The nanobody in this study covered a surface where helices met strands on an antibiotic biosynthesis monooxygenase from Oceanidesulfovibrio, possibly one domain of a larger protein. That surface mixed hydrophobic side chains with acidic and basic ones. Every structure and every effect on binding described here was a computed estimate, and none was tested by experiment.

The target sequence was: MVMSDDAVIVLAMLTFKNGLPREVRDFLPELVAKTRAEAGCIRYVPHLPSENDSKLYFHEEWENATALEKHAASEHLKKFRELAAPHLVDGKSDVTLWRAIA

The starting nanobody was: QVQLVESGGGLVQAGGTLKLSCAASGSTRLLFEMAWYRQAPGKQRELVASINIYGSTKYADSVKGRFTISKDNAENTLYLRMNSLKPEDTAVYYCKATQYVRRRSYDYWGQGTQVTVSS

The two are predicted to dock like this:
């Protein structure tokens, strides 16, 4: 895939106190479906580690900054954050920007 | 292209509360992370709290439970509510914003606002 100079890659990691909570897991299909339906969403994939469910890792790709900003303000992301927040280890929610090198 | 202006600092007695504001203006699209730093006389500038574009927050251990960072996206304003202030919180508080545009990141700093906590 060829990404434009405007494209934004986001890697987001959440760490949970007691593994992936049921209510968060149950909401993930809706979060993913609604996020992938957003204009400018190129990729949106949650992952678990191969051996446990202590972390949730999102690989996100957006056509441009506008698309990412609309996602950040979306109701489905807000709901996800509300469901997840009580279960997170303090300070274990990282969101970083990346660029492709190959 | 992003300008940050802090306000809300001042003199307060120990145990008191202050609310700092940082108004962002200019080309404020995709402020991926905003943060409060502080610098006491003779010390290095240190992170106090940060909030990212998704609303996730981080705090320095010294302020956890006492300070709250928040952001009003409609007004592009960052806040720091400081409760249970101690003399050791005395410092100049700086607003920082990190913007990501066209695969480049840019850091912007405000001029700072003085917070003085008296015994």
């Amino acid at each position: 895939m060829v990404m434009s100079d405007d494209a934004v890659i986001v890697l987001a990691m959440l760490t949970f106190k007691n593994g992936l909570p049921r209510e968060v897991r149950d909401f993930l299909p809706e979060l993913v479906a609604k996020t992938r339906a957003e204009a400018g969403c190129i990729r949106y994939v949650p992952h678990l580690p191969s051996e446990n469910d202590s972390k949730l890792y999102f690989h996100e790709e957006w056509e441009n900054a506008t698309a990412l900003e609309k996602h950040a303000a979306s109701e489905h992301l807000k709901k996800f954050r509300e469901l997840a927040a009580p279960h997170l280890v303090d300070g274990k929610s990282d969101v970083t920007l990346w660029r492709a090198i190959a | 292209q992003v300008q940050l202006v802090e306000s809300g600092g001042g003199l307060v007695q120990a145990g008191g509360t202050l609310k700092l504001s940082c108004a962002a203006s200019g080309s404020t699209r995709l402020l991926f992370e905003m943060a409060w730093y502080r610098q006491a006389p003779g010390k290095q500038r240190e992170l106090v709290a940060s909030i990212n574009i998704y609303g996730s927050t981080k705090y320095a251990d010294s302020v956890k439970g006492r300070f709250t960072i928040s952001k009003d996206n409609a007004e592009n304003t960052l806040y720091l509510r400081m409760n249970s202030l101690k003399p050791e919180d005395t410092a100049v508080y700086y607003c920082k914003a990190t913007q990501y545009v066209r695969r480049r990141s840019y850091d912007y700093w405000g001029q700072g606002t003085q917070v003085t906590v008296s015994s």

Residues were numbered sequentially along each chain, without an antibody numbering scheme. The nanobody's CDR1 lay across the target's Ala65, Glu69 and Leu97, CDR2 reached Glu60, Arg81 and Val95, and CDR3 met Asp5, Asp6 and Val8. In each round a script mutated the best design so far, the parent sequence, and the variant was ranked against it for predicted binding.

Round one tried Y100Q/S105N in CDR3. The binder's Tyr100 had packed on the target's Val8 and Leu97, while Ser105 had no steady contact. The variant ranked lower and was dropped. It gave no reliable pose to inspect. Putting a polar amide against two hydrophobic residues was a plausible cost, but this round could not separate the mutations.

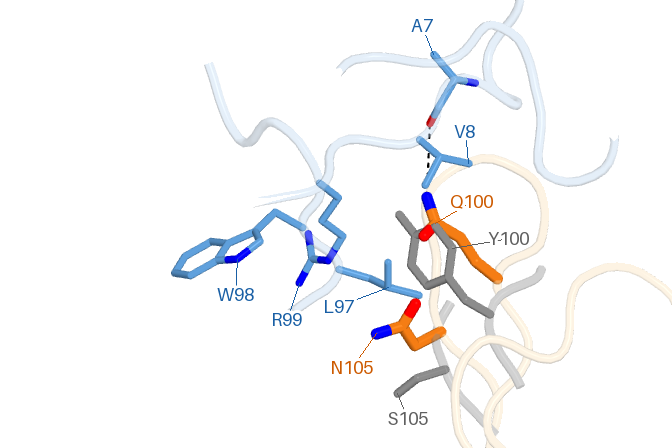
Y100Q/S105N is shown near the target's Val8 and Leu97, with old side chains gray, new ones orange and target residues blue. These views use one predicted model apiece and draw its polar contacts as dashes; some don't hold up in repeat predictions, and the text doesn't count them.

Round two paired G55D in CDR2 with R103G in CDR3. The backbone of the binder's Gly55 had hydrogen-bonded to the target's Arg81, and Arg103 had packed on the target's Asp5. This design ranked higher and became the parent sequence. Asp55 only grazed Arg81, Gly103 hardly reached the target's Asp5 and Arg99, and the binder's Arg104 now sat near the like charge of Arg99. These contacts did not explain the gain, and neither mutation could claim it alone.

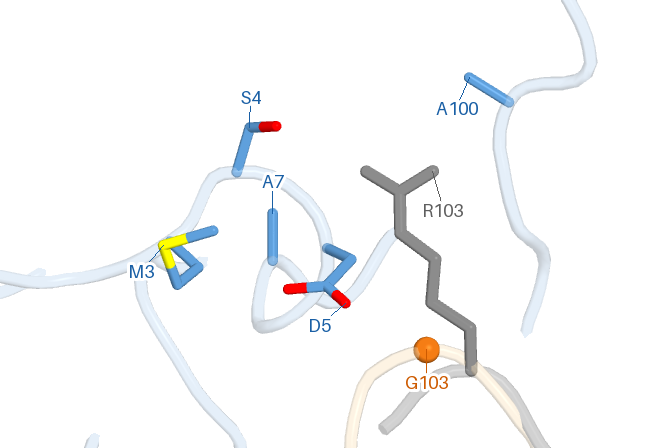
R103G is shown with the target's Ser4, Asp5 and Ala7.

Next came I53L in CDR2, where the binder's isoleucine had rested on the target's Ala72. The ranking was essentially unchanged, so the parent sequence stayed. Leucine touched the target's Leu68 as well as Ala72, while the binder's Phe32 lost the target's Thr96. Two hydrophobic side chains of equal size apparently served this helical surface about equally.

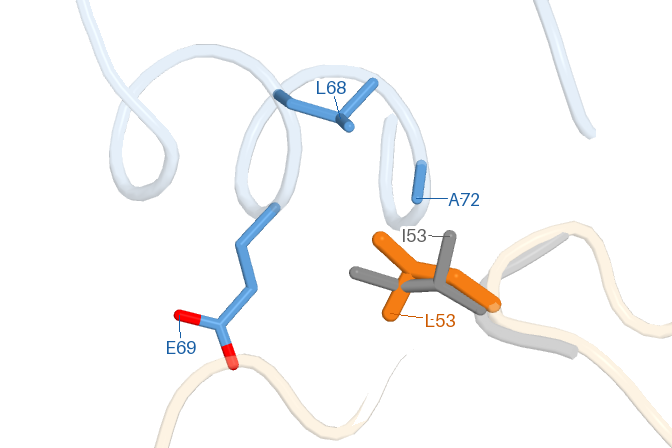
I53L is shown beside the target's Leu68, Glu69 and Ala72.

Round four made F32L in CDR1, replacing a ring that lay on the target's Val95, Thr96 and Leu97. It ranked about level with the parent sequence and was not kept. Leu32 packed on the target's Ala65 and Leu97. The binder's Asn52 and Ser56 gained hydrogen bonds to the target's Val95 backbone, and its Leu30 reached Thr66. However, its Ser56 lost the target's Ser93, and its Tyr54 lost Ala72 and Leu77. The gains and losses may have cancelled.

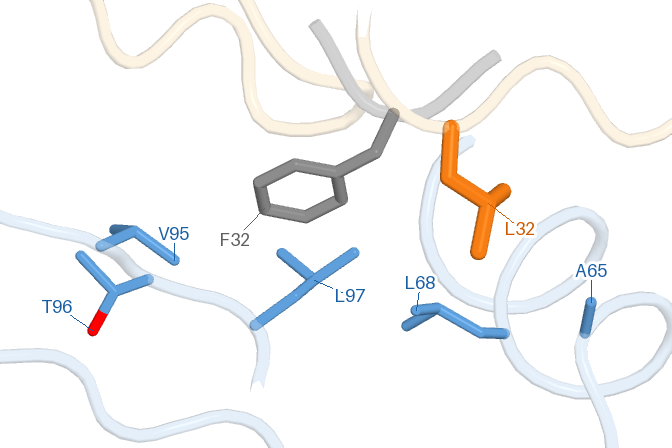
F32L is shown among the target's Ala65, Val95, Thr96 and Leu97.

In round five the mutations were I53L/Y100Q. The binder's Ile53 had touched the target's Ala72, and Tyr100 had packed on Val8 and Leu97 while hydrogen-bonding to the backbone of Ala7. The pair ranked lower and was set aside. No dependable pose emerged. Since I53L alone had made little difference, suspicion fell on exchanging the aromatic ring for glutamine.

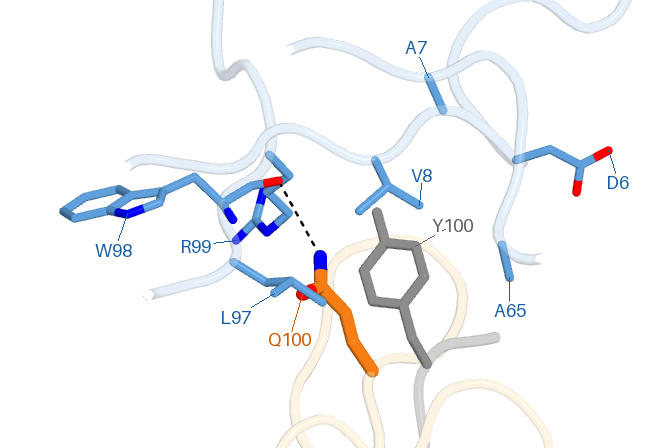
Y100Q is shown with the target's Ala7, Val8 and Leu97.

Round six combined L30M in CDR1 with Y54N in CDR2. The binder's Leu30 had packed on the target's Ala65 and Glu69. Its Tyr54 had nestled among the target's Val10, Glu60, Leu68, His71, Ala72, Leu77 and Val95, hydrogen-bonding to Glu60 and, through its backbone, to Arg81. The result ranked far lower, leaving the parent sequence in place. The complex could not be modelled with confidence. Asparagine was probably too short and polar to fill the tyrosine's pocket, although the methionine may also have contributed.

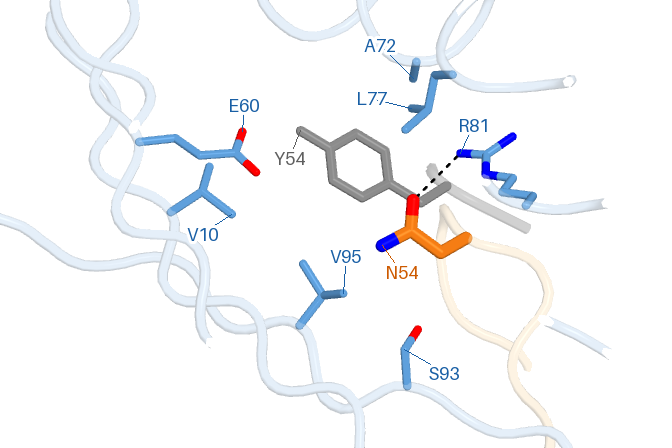
Y54N is shown with the target's Val10, Glu60, Leu77, Arg81 and Val95.

Round seven changed two CDR1 residues, R29I/F32A. The binder's Arg29 had formed a salt bridge with the target's Glu69, and Phe32 had covered Val95, Thr96 and Leu97. This variant ranked far lower and was discarded. Its placement on the target was uncertain. A charge and a ring had gone together, so the cost could not be assigned from this round.

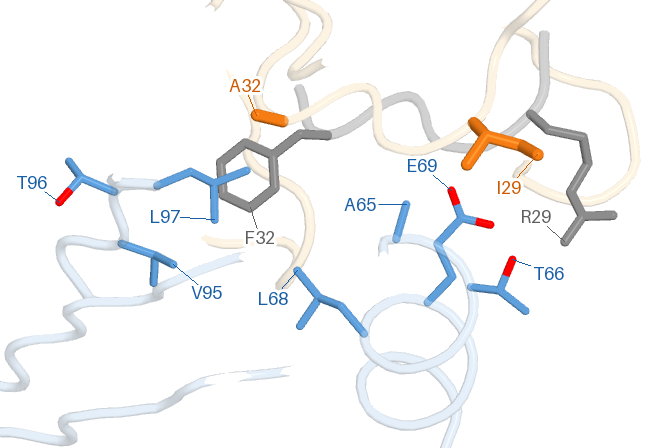
R29I/F32A is shown near the target's Glu69, Val95, Thr96 and Leu97.

Round eight brought together I53L/S105N, at one binder residue that touched the target's Ala72 and another with no lasting contact. The ranking barely moved, and the parent sequence was retained. Leu53 again reached the target's Leu68 and Ala72, Asn105 found no steady partner, and the binder's Phe32 slipped off Val95 and Thr96. This tolerance suggested that Y100Q had caused the drop in round one.

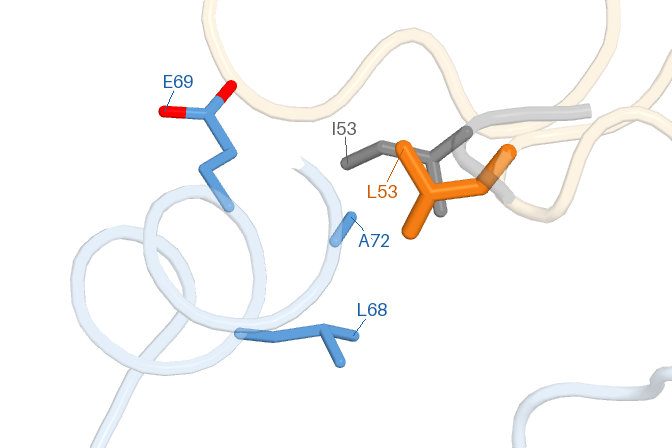
I53L is shown against the target's Leu68, Glu69 and Ala72.

Round nine tested D55E/Y100F. The binder's Asp55 had scarcely touched the target's Arg81, while Tyr100 had packed on Val8 and Leu97 and bonded to the Ala7 backbone. The new design ranked higher and took over as the parent sequence. Glu55, one carbon longer, packed on Arg81 and formed a salt bridge with it. Phe100 kept the hydrophobic contacts without the hydrogen bond. Elsewhere, the binder's Arg104 packed on the target's Arg99, and its Phe32 left Val95 and Thr96. Better reach to Arg81 and a retained ring were both plausible contributors, but neither was isolated.

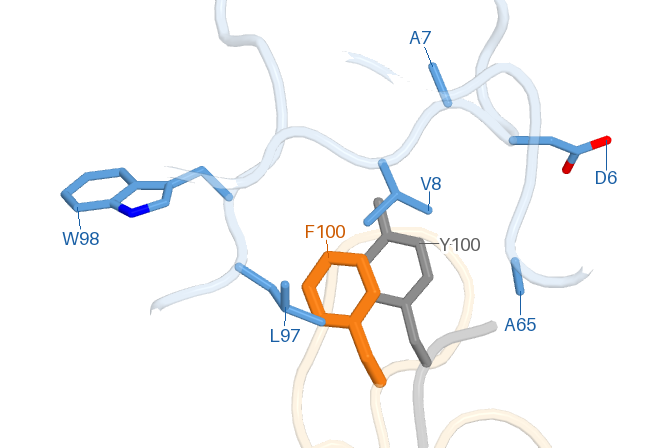
Y100F is shown beside the target's Ala7, Val8, Leu97 and Trp98.

Round ten made the single mutation F32A, at a binder phenylalanine that by now touched only the target's Leu97. Alanine ranked higher, and this design became the parent sequence. Ala32 still touched Leu97. The binder's Leu30 gained the target's Val8 and lost its packing on Glu69, Ile53 moved from Ala72 to Leu68, and Phe100 reached Trp98. Removing the bulk may have let neighbouring residues settle in a way that the more modest trim to leucine, on an earlier parent sequence, had not.

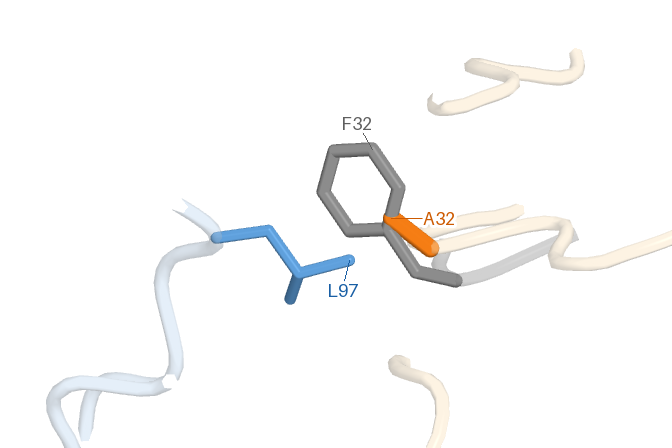
F32A is shown next to the target's Leu97.

Round eleven tried R29I alone. The binder's arginine had packed on the target's Ala65 and Glu69, hydrogen-bonded to Thr66 and made a salt bridge with Glu69. Without it the design ranked far lower and was rejected. Ile29 kept only the contact with Ala65. A short hydrocarbon side chain could supply neither polar interaction, which probably explained this drop and much of the one in round seven.

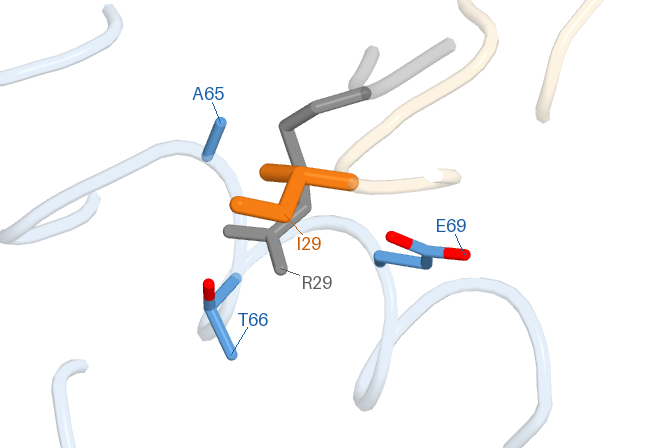
R29I is shown with the target's Ala65, Thr66 and Glu69.

F100Q followed in round twelve, replacing the binder ring that lay on the target's Val8, Leu97 and Trp98. It ranked far below the parent sequence, which stayed. Gln100 packed on Leu97 and hydrogen-bonded to its backbone, but no longer touched the other two. The binder's Ser56 gained a bond to the target's Ser93, while its Leu30 lost Leu68 and its Arg104 left Arg99. The new hydrogen bonds apparently could not make up for a broad hydrophobic face.

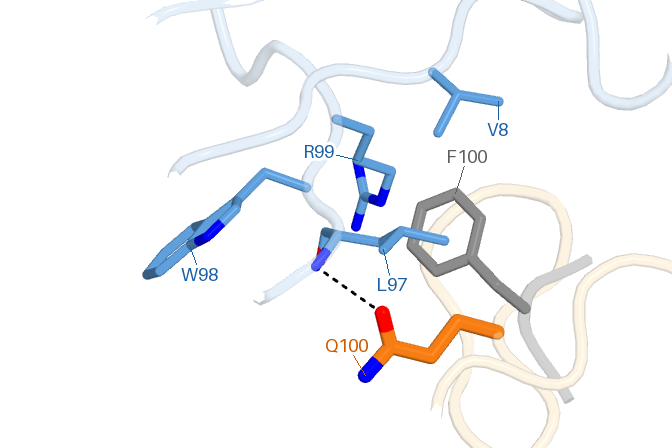
F100Q is shown with the target's Val8, Leu97 and Trp98.

Round thirteen used R29I/E55D. The binder's Arg29 had engaged the target's Ala65, Thr66 and Glu69, and Glu55 had been paired with the target's Arg81. The combination ranked far lower and went no further. No trustworthy pose was found. R29I had been very costly by itself, so any added effect of the shorter acid remained unknown.

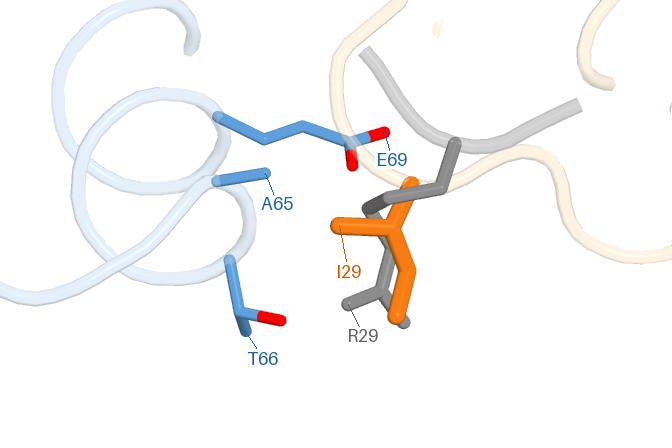
R29I is shown by the target's Ala65, Thr66 and Glu69.

In round fourteen the mutations were F100Q/S105N. The binder's Phe100 had covered the target's Val8, Leu97 and Trp98, and Ser105 still lacked a steady partner. Here the ranking was far lower, and the parent sequence stood. The modelled position was too uncertain to read contacts from, but the loss of the ring, as in round twelve, seemed explanation enough.

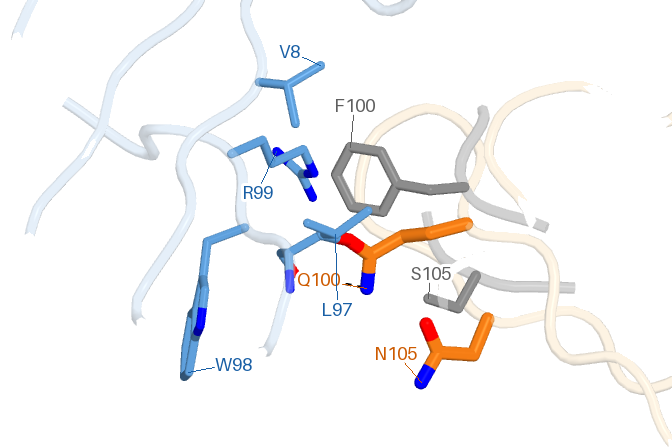
F100Q/S105N is shown near the target's Val8, Leu97, Trp98 and Arg99.

Round fifteen joined I53L/F100Q. The binder's Ile53 had packed on the target's Leu68, and Phe100 on Val8, Leu97 and Trp98. This pair ranked far lower and was not carried forward. Leu53 kept Leu68, while Gln100 again held only Leu97. The binder's Tyr54 gained the target's Val10 and Ala12, but its Leu30, Ala32 and Gly103 lost Val8, Leu97 and Arg99, respectively. The glutamine was again the likely cause.

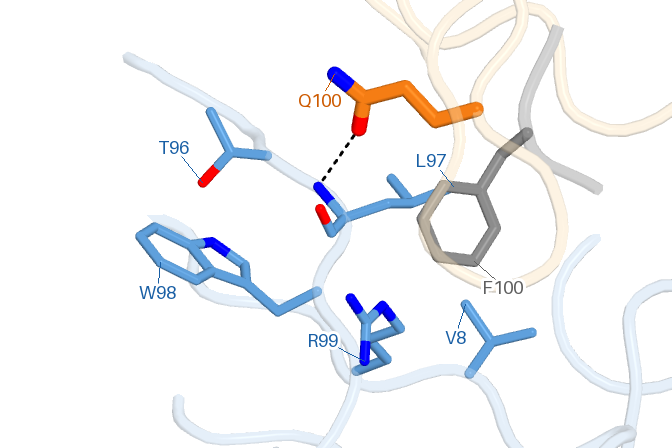
F100Q is shown among the target's Val8, Thr96, Leu97 and Trp98.

Round sixteen tried S105N alone, at a binder serine with no consistent target contact. The variant ranked about the same, so the parent sequence remained. Asn105 likewise made no steady contact. The binder's Arg102 gained a salt bridge with the target's Asp5, and its Arg104 stopped packing on Arg99. Position 105 seemed too peripheral for this swap to matter.

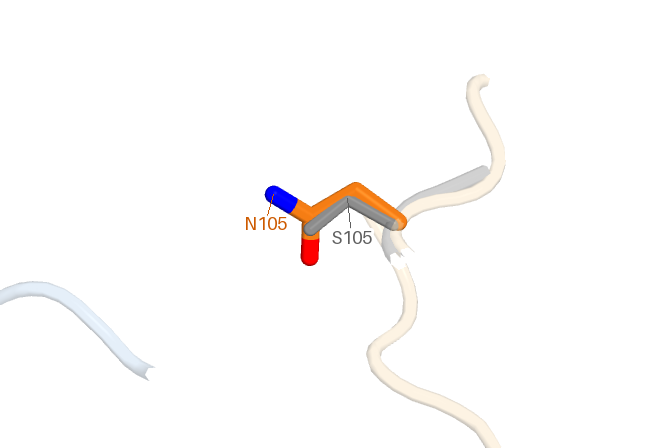
S105N is shown with no target residue close enough to be drawn.

The best design was the one from round ten, carrying F32A/G55E/Y100F/R103G relative to the start. It ranked far higher than the starting nanobody, with a moderately confident predicted interface.

Its sequence was: QVQLVESGGGLVQAGGTLKLSCAASGSTRLLAEMAWYRQAPGKQRELVASINIYESTKYADSVKGRFTISKDNAENTLYLRMNSLKPEDTAVYYCKATQFVRGRSYDYWGQGTQVTVSS

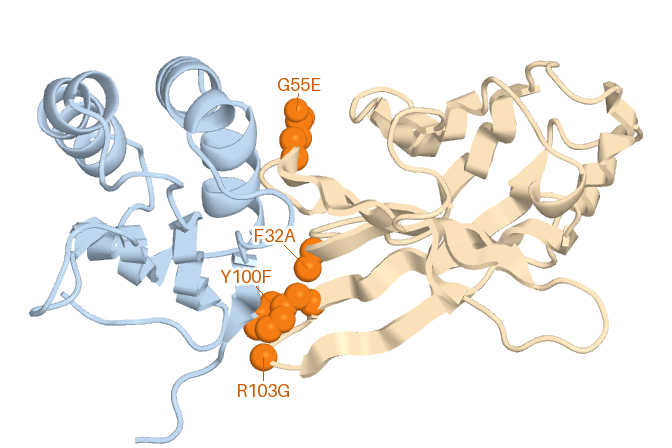
The whole final complex is shown with the target pale blue, the binder pale orange and the side chains that differ from the start as orange spheres.

Taken together, the predictions favored a binder with arginine at position 29, facing the target's Thr66 and Glu69, and an aromatic ring at position 100, over the target's Val8, Leu97 and Trp98. They also supported keeping the binder's Tyr54 in the pocket by the target's Glu60 and Leu30 on the nearby hydrophobic surface, although those two were only changed together. A small alanine was preferred at binder position 32. Glutamate at 55, which reached the target's Arg81, and glycine at 103 each arrived as part of a higher-ranking pair. The binder's Lys58, salt-bridged to the target's Asp94, was never varied, while position 53 tolerated isoleucine or leucine and position 105 serine or asparagine. The changes the predictions most clearly argued against were replacing the charge at 29 with isoleucine and replacing the ring at 100 with glutamine.